Binder design against a Frateuria flavodoxin domain-containing protein

The target was a flavodoxin domain-containing protein from Frateuria, possibly just one domain of it: MGWISRIGPSVAAGSAALVPSWLRALAPPPAARSEAEPALLLAYATQTGVAEYHARDTAARLQRMGVAVRLVEFDVLSIELLASVPRMLLVVSTTYDGEAPDTADAFCDTCMHEPAPLEGLRYGLLSLGDSCYRQFCAFGRRLHAWLQASGAQASFAPVEVDDEDAAAIQEWHRQVSAWIGSLAGGVTRGNG

The starting design was an 82-residue minibinder: DAFLDSLRFIIAEALDLANAGYDGVNLILPDGISAKMYRVGEDVRVEVYHNDELVVVITLVRDENGRFVVDSVEELPESEQQ

Predicted starting complex, target first:
Amino acid sequence: MGWISRIGPSVAAGSAALVPSWLRALAPPPAARSEAEPALLLAYATQTGVAEYHARDTAARLQRMGVAVRLVEFDVLSIELLASVPRMLLVVSTTYDGEAPDTADAFCDTCMHEPAPLEGLRYGLLSLGDSCYRQFCAFGRRLHAWLQASGAQASFAPVEVDDEDAAAIQEWHRQVSAWIGSLAGGVTRGNG
Amino acid sequence: DAFLDSLRFIIAEALDLANAGYDGVNLILPDGISAKMYRVGEDVRVEVYHNDELVVVITLVRDENGRFVVDSVEELPESEQQ
């Protein structure tokens, strides 16, 4: 089953010759910067895949509400990115020894030792843990403290989930829907 | 029409992200549309899905000034009709 029927030998000589007319209409001009609001940033840090599952489930729920989402693993984050967005959602787990998941190590090591200039950022935080361990939700709590020290504001109390507690997960979805859903239906639509 | 608007949005987002140095991004949009953006060598590949079926592949490359631009957009054939 062929999946590329429009690629010909002239691609090397000039992409414009093989570009369908509808593609030329899609290519943004280099100078224009009058753009729609960026997709909502949703970042996750996971060791075993559980935080990723909940992040993807959250994104699917947002999608059904008409919200575009930038879904990233935590290792994509930088201070520059966090300072460039007005809102984000975070879904993180804590390892059994109280540390951040491996994909958050670089951010923790390079960014979280001092507050950053994040006064323009509002966030929602879902923190996964297991209260059978002494260091319940330790990474999520450290992340929350660092964000507040950086001047960012939690839009609702961080939701801590003990061993996949369904009620806590439902509370997360309720809080996200209340916060983000009203924005998607109102001011952020770009009616003027 | 909504699909074309979503493609415009995806291209704009992907160019902004690539030029800011990011990859490994999933864009999840209304109307069953999503995109997976990742680095392939020095280029950026953007795979666009509609209802979980891959329908468009976009390649971003650096121009002579080091900025990412769209090199190609390949529309994939629809799955065989039943």

All structures and binding effects described here were predicted by computation, and none was measured at the bench.

Variant 1. We begin with a binder loop, where the edits were tyrosine 22 to phenylalanine and aspartate 23 to serine. Tyr22 had rested against the target's Leu81 and hydrogen-bonded to its backbone and to Ser78, while Asp23 grazed target Val76. Predicted affinity was essentially unchanged, and the starting design remained the running best. The binder shifted, with Phe22 still against Leu81 and Ser23 still grazing Val76. The hydrogen bonds disappeared along with the hydroxyl, suggesting that they contributed little.

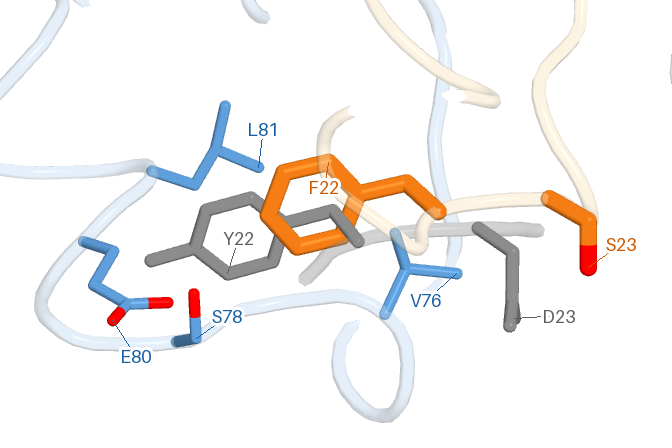
Tyrosine 22 to phenylalanine and aspartate 23 to serine, with old side chains in gray, new ones in orange, and target Val76, Ser78, Glu80 and Leu81 in blue. In every panel, a dashed line is a polar contact in that particular model; a bond that most other predictions lack is treated as absent in the text.

Variant 2. Next came isoleucine 28 to valine and glycine 32 to glutamine. Ile28, in the binder's first strand, had lain against target Gln63 and Val69, pairing backbones with the latter. Gly32, in a loop, brushed Gln63. The variant was far less likely to bind, by the model, and was dropped. No reliable complex emerged. Valine may have filled too little space, or the loop may have needed glycine's flexibility.

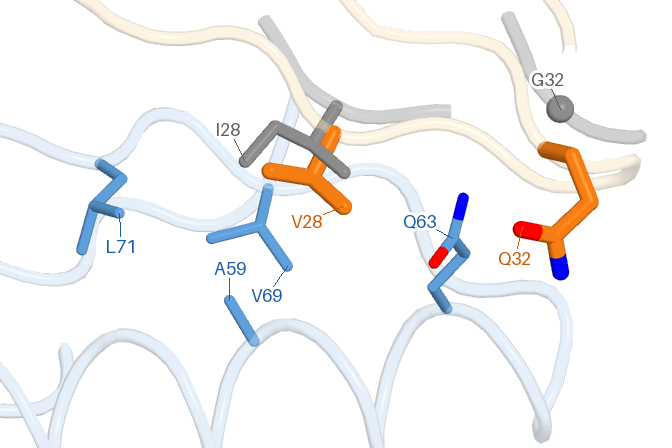
Isoleucine 28 to valine and glycine 32 to glutamine, beside target Ala59, Gln63, Val69 and Leu71.

Variant 3. In the binder's first helix, the edit was aspartate 16 to serine, at a position without lasting target contact. It was predicted to impair binding severely, so Asp16 stayed. The binder could no longer be placed with confidence, a result the contacts did not explain.

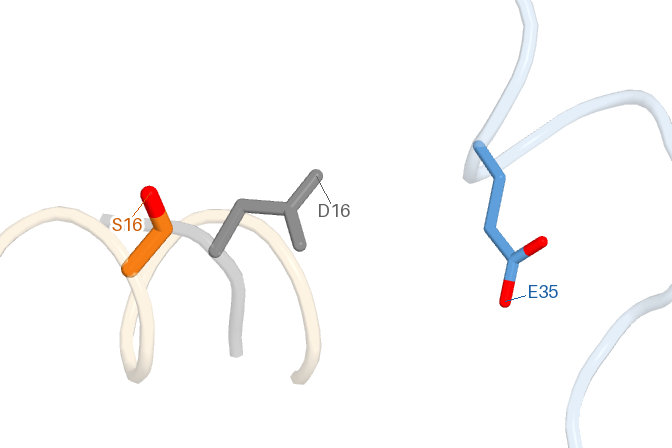
Aspartate 16 to serine, shown with target Glu35.

Variant 4. This paired leucine 7 to tyrosine, in the same helix, with proline 77 to serine, in a late loop. Leu7 had skimmed target Trp22, and Pro77 had no consistent partner. The variant underperformed the running best badly in silico and was set aside. Its placement was uncertain. The bulkier tyrosine might have fitted poorly, but the loss of proline's rigidity could also have mattered.

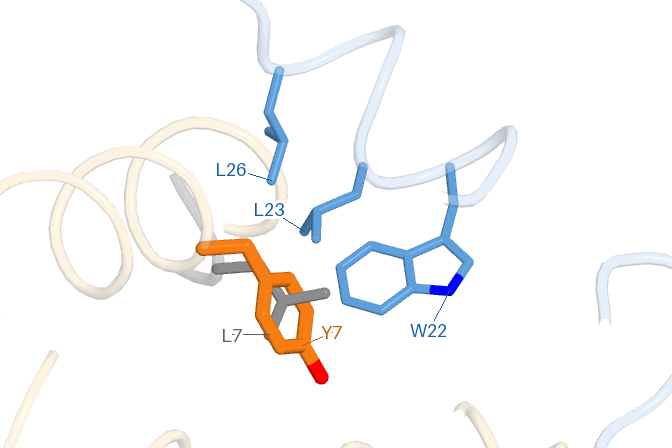
Leucine 7 to tyrosine, near target Trp22, Leu23 and Leu26.

Variant 5. Here the edits were glutamate 13 to valine and glutamate 80 to arginine. From the first helix, Glu13 had leaned on target Pro38, hydrogen-bonded to the Ala39 backbone and formed a salt bridge with Arg70. The binder's Glu80, in its tail, made no regular contact. This was expected to be a much weaker binder and was not kept. No dependable arrangement was found. Valine cannot make those polar interactions, a plausible cause, although the tail edit was not ruled out.

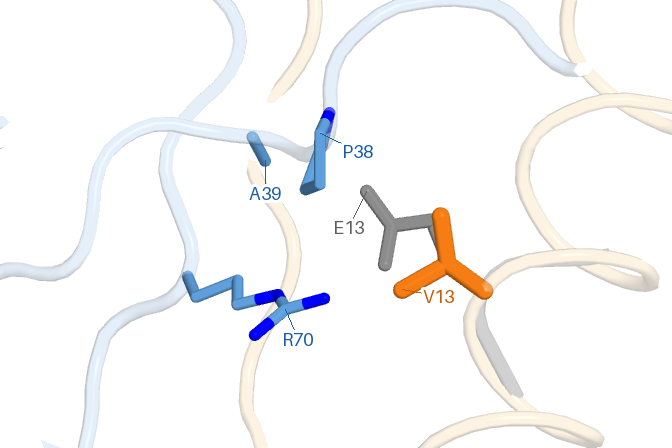
Glutamate 13 to valine, overlaid on the earlier design's position by target Pro38, Ala39 and Arg70.

Variant 6. Back in the first strand, the edit was leucine 27 to tryptophan. Leu27 had sat against target Arg70. Predicted affinity increased greatly, and this became the running best. Trp27 only lightly touched the target's Ala39, Val69 and Arg70, but the binder moved: its Asn26 gained a hydrogen bond to the target's Leu71 backbone, and its Phe9 left target Ala68. Such light contact hardly explained the gain, so perhaps the large ring seated the whole strand better.

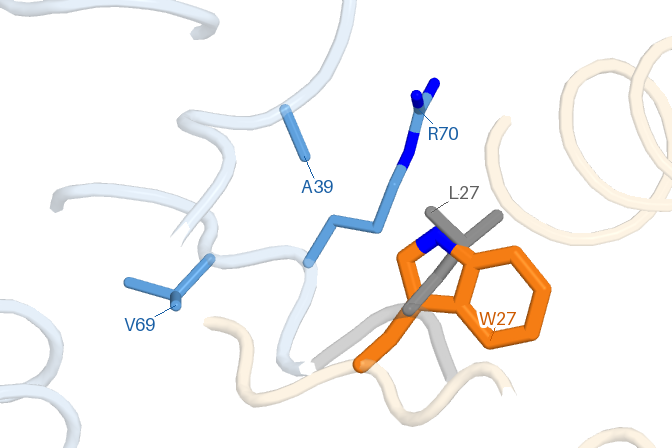
Leucine 27 to tryptophan, with target Ala39, Val69 and Arg70.

Variant 7. On the Trp27 design, the edit was glutamate 13 to threonine. Glu13 had retained its contacts with target Pro38, Ala39 and Arg70. Binding became much less likely, by the model, and the edit was discarded. The prediction gave no trustworthy complex. Threonine is polar, but was presumably too short, and lacked the charge, to replace glutamate.

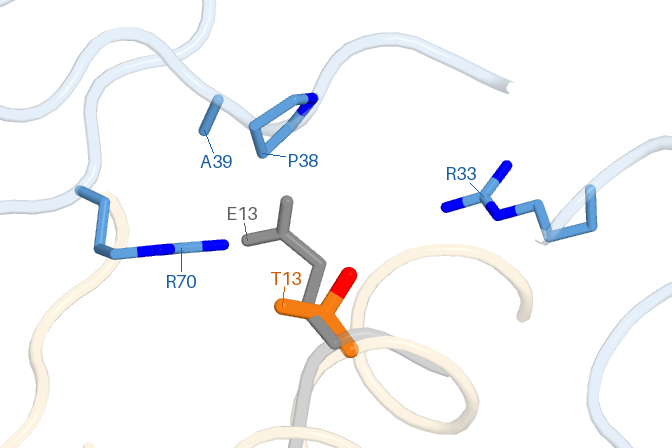
Glutamate 13 to threonine, superimposed on the earlier placement near target Arg33, Pro38, Ala39 and Arg70.

Variant 8. This combined asparagine 26 to methionine with isoleucine 33 to leucine. Asn26 had nestled against target Leu71 and hydrogen-bonded to its backbone, while Ile33, in the second strand, just reached target Gln63. Together the edits were predicted to impair binding greatly, leaving the running best unchanged. In the shifted complex, Met26 kept the backbone pairing and lay against Leu71 and target Arg56, but lost asparagine's additional hydrogen bond. The Leu33 backbone bonded to Gln63. A greasy side chain may have suited the charged Arg56 poorly, or Leu33 may have disturbed the binder's sheet.

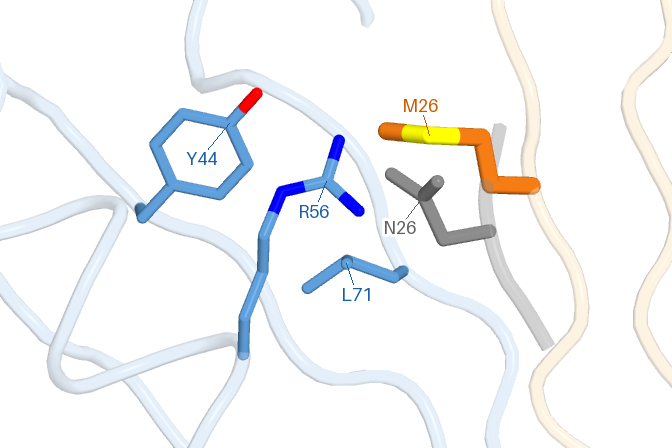
Asparagine 26 to methionine, alongside target Tyr44, Arg56 and Leu71.

Variant 9. Now consider glutamate 13 to glutamine, again replacing the binder's partner for target Pro38, Ala39 and Arg70. Predicted affinity decreased sharply, and Glu13 was retained. The binder had no convincing position. Glutamine nearly matches glutamate in shape and can still form hydrogen bonds, so the missing negative charge was the likeliest reason, consistent with valine and threonine.

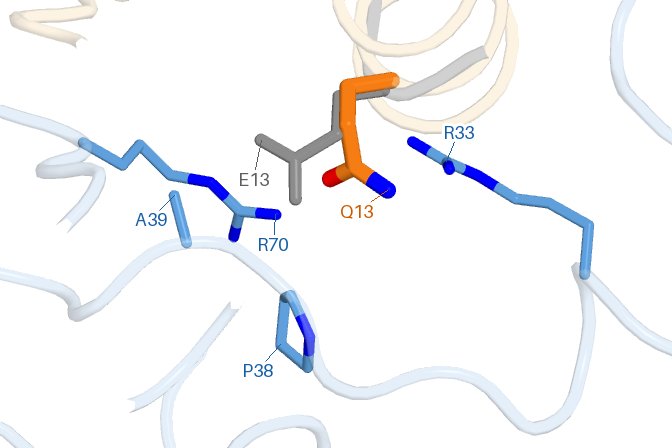
Glutamate 13 to glutamine, laid over the earlier design's position beside target Arg33, Pro38, Ala39 and Arg70.

Variant 10. The first strand received isoleucine 28 to leucine and proline 30 to valine. Ile28 now contacted target Ala59, Gln63 and Leu71 and paired with the Val69 backbone, while Pro30 covered the target's Gly66, Val67 and Ala68. The variant was expected to be a far weaker binder and went no further. Its docking was unresolved. Both replacements were hydrophobic, suggesting that exact shape mattered at one position or both.

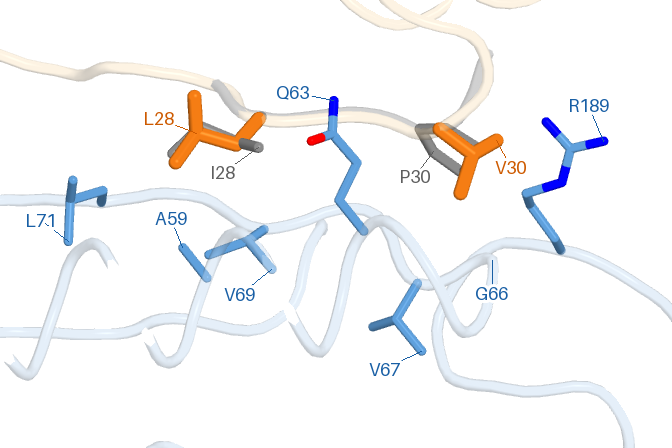
Isoleucine 28 to leucine and proline 30 to valine, overlaid on the earlier placement near target Ala59, Gln63, Gly66, Val67, Val69 and Leu71.

Variant 11. The edits were phenylalanine 9 to glutamine, in the first helix, and tyrosine 22 to methionine. Phe9 had rested on target Ala39, and Tyr22 on target Leu81, with its original hydrogen bonds. The variant performed about as well in silico as the running best, which stood. Gln9 brushed the target's Glu37, Pro38 and Ala39, and Met22 met its Val76 and Leu81. As the binder shifted, its Phe3 reached target Leu18, and its Arg8 touched and hydrogen-bonded to target Pro30. Meanwhile, its Leu17 left target Arg70, and its Asn26 lost the added hydrogen bond. Gains and losses may have cancelled.

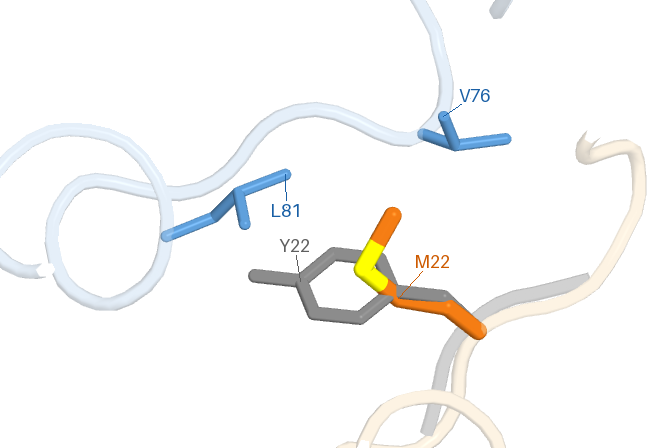
Tyrosine 22 to methionine, with the old binder superimposed on the new placement by target Val76 and Leu81.

Variant 12. This brought together asparagine 51 to aspartate, in a loop, and aspartate 71 to lysine, in the fifth strand. Neither original residue had touched the target consistently. The pair was predicted to improve binding and became part of the running best. Asp51 remained without a partner, Lys71 grazed target Ile4, and a shift brought the binder's Val73 against target Trp22. That hydrophobic contact may have helped, but neither edit could be credited alone.

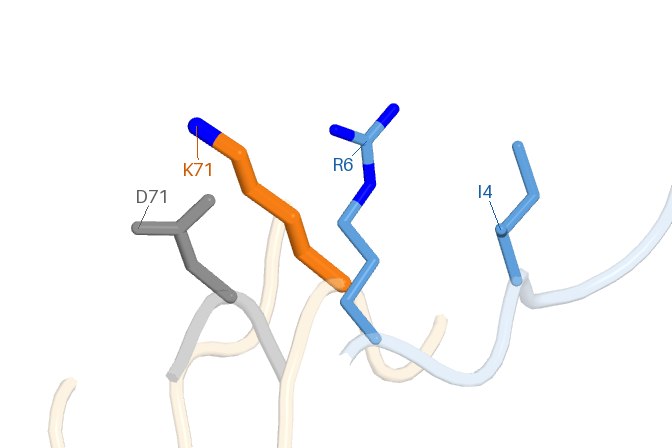
Aspartate 71 to lysine, near target Ile4 and Arg6.

Variant 13. Onto that design went aspartate 23 to serine and asparagine 26 to glutamate. Asp23 had grazed target Val76, and Asn26 had touched and hydrogen-bonded to target Leu71. This variant outperformed the running best in silico and replaced it. The binder shifted again, Ser23 still grazed Val76, and Glu26 kept the packing and backbone pairing with Leu71 while forming a salt bridge with target Arg56. That charge pairing, unavailable to asparagine or methionine, was a likely contributor, though it was not tested alone.

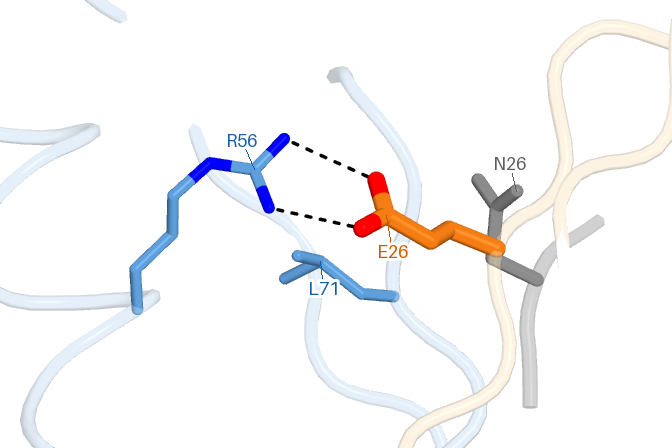
Asparagine 26 to glutamate, with target Arg56 and Leu71.

Variant 14. Neighbouring strand positions were edited, glutamate 26 to asparagine and tryptophan 27 to phenylalanine. Glu26 had engaged target Arg56 and Leu71, and Trp27 by now lay against target Arg70. Predicted affinity decreased, so both were retained. Asn26 held on to Leu71 but lost the salt bridge, and Phe27 still met Arg70. The lost charge, the smaller ring or both could have been responsible.

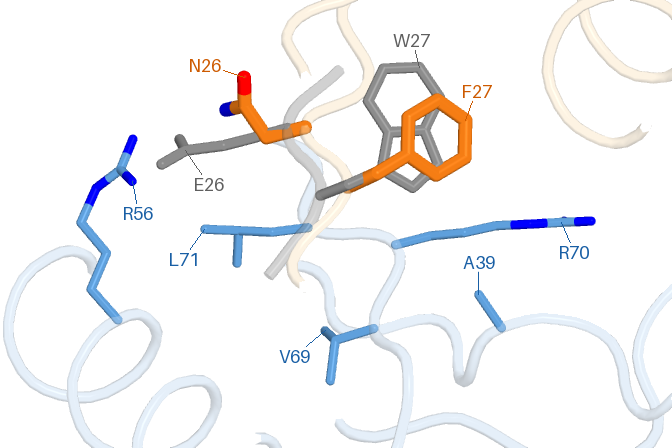
Glutamate 26 to asparagine and tryptophan 27 to phenylalanine, among target Ala39, Arg56, Val69, Arg70 and Leu71.

Variant 15. In the first helix, the edit was isoleucine 11 to tryptophan. Ile11 had been only just in touch with target Leu26. The variant was about equally likely to bind, by the model, and was not adopted. The binder shifted and Trp11 settled against target Leu23, apparently trading one hydrophobic contact for another.

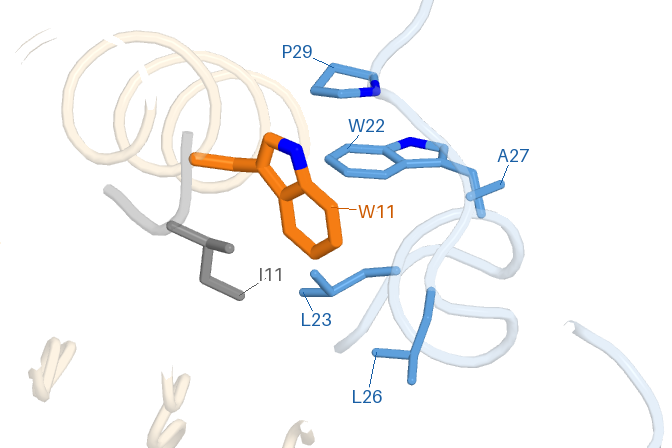
Isoleucine 11 to tryptophan, near target Trp22, Leu23, Leu26, Ala27 and Pro29.

The overall best was variant 13, carrying Ser23, Glu26, Trp27, Asp51 and Lys71. It had a confidently modelled interface and was expected to be a far stronger binder than the starting design.

Its sequence was: DAFLDSLRFIIAEALDLANAGYSGVEWILPDGISAKMYRVGEDVRVEVYHDDELVVVITLVRDENGRFVVKSVEELPESEQQ

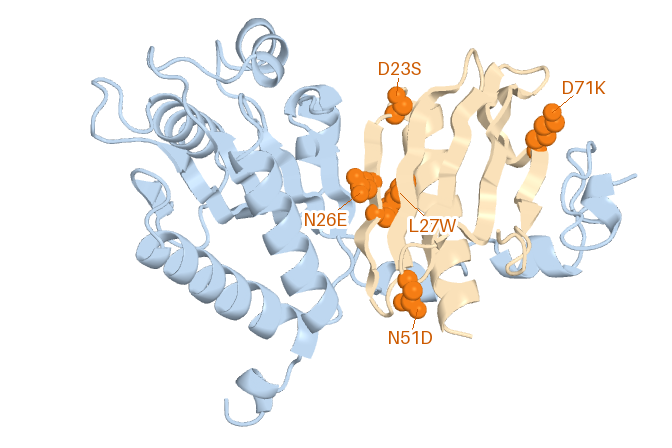
The whole final complex, with the target in pale blue, the binder in pale orange and side chains that differ from the start as orange spheres.

So what did this target want? The predictions favored a binder strand pairing with the target's backbone at Val69 and Leu71, with acidic side chains facing the nearby arginines: binder Glu13 for Arg70 and, less certainly, binder Glu26 for Arg56. They favored a large aromatic at binder position 27, where tryptophan gave the clearest gain. The binder's Ile28 and Pro30 fitted against the target's Gln63 and Gly66 to Ala68, while its Leu7, Arg8 and Val73 covered target Leu26 and Trp22. Binder positions 9, 11 and 22 appeared more forgiving. The predictions argued against removing the charge at binder position 13 or replacing Asp16 with serine and, on the evidence of paired edits only, against methionine at 26 or reshaping positions 7, 28 and 30.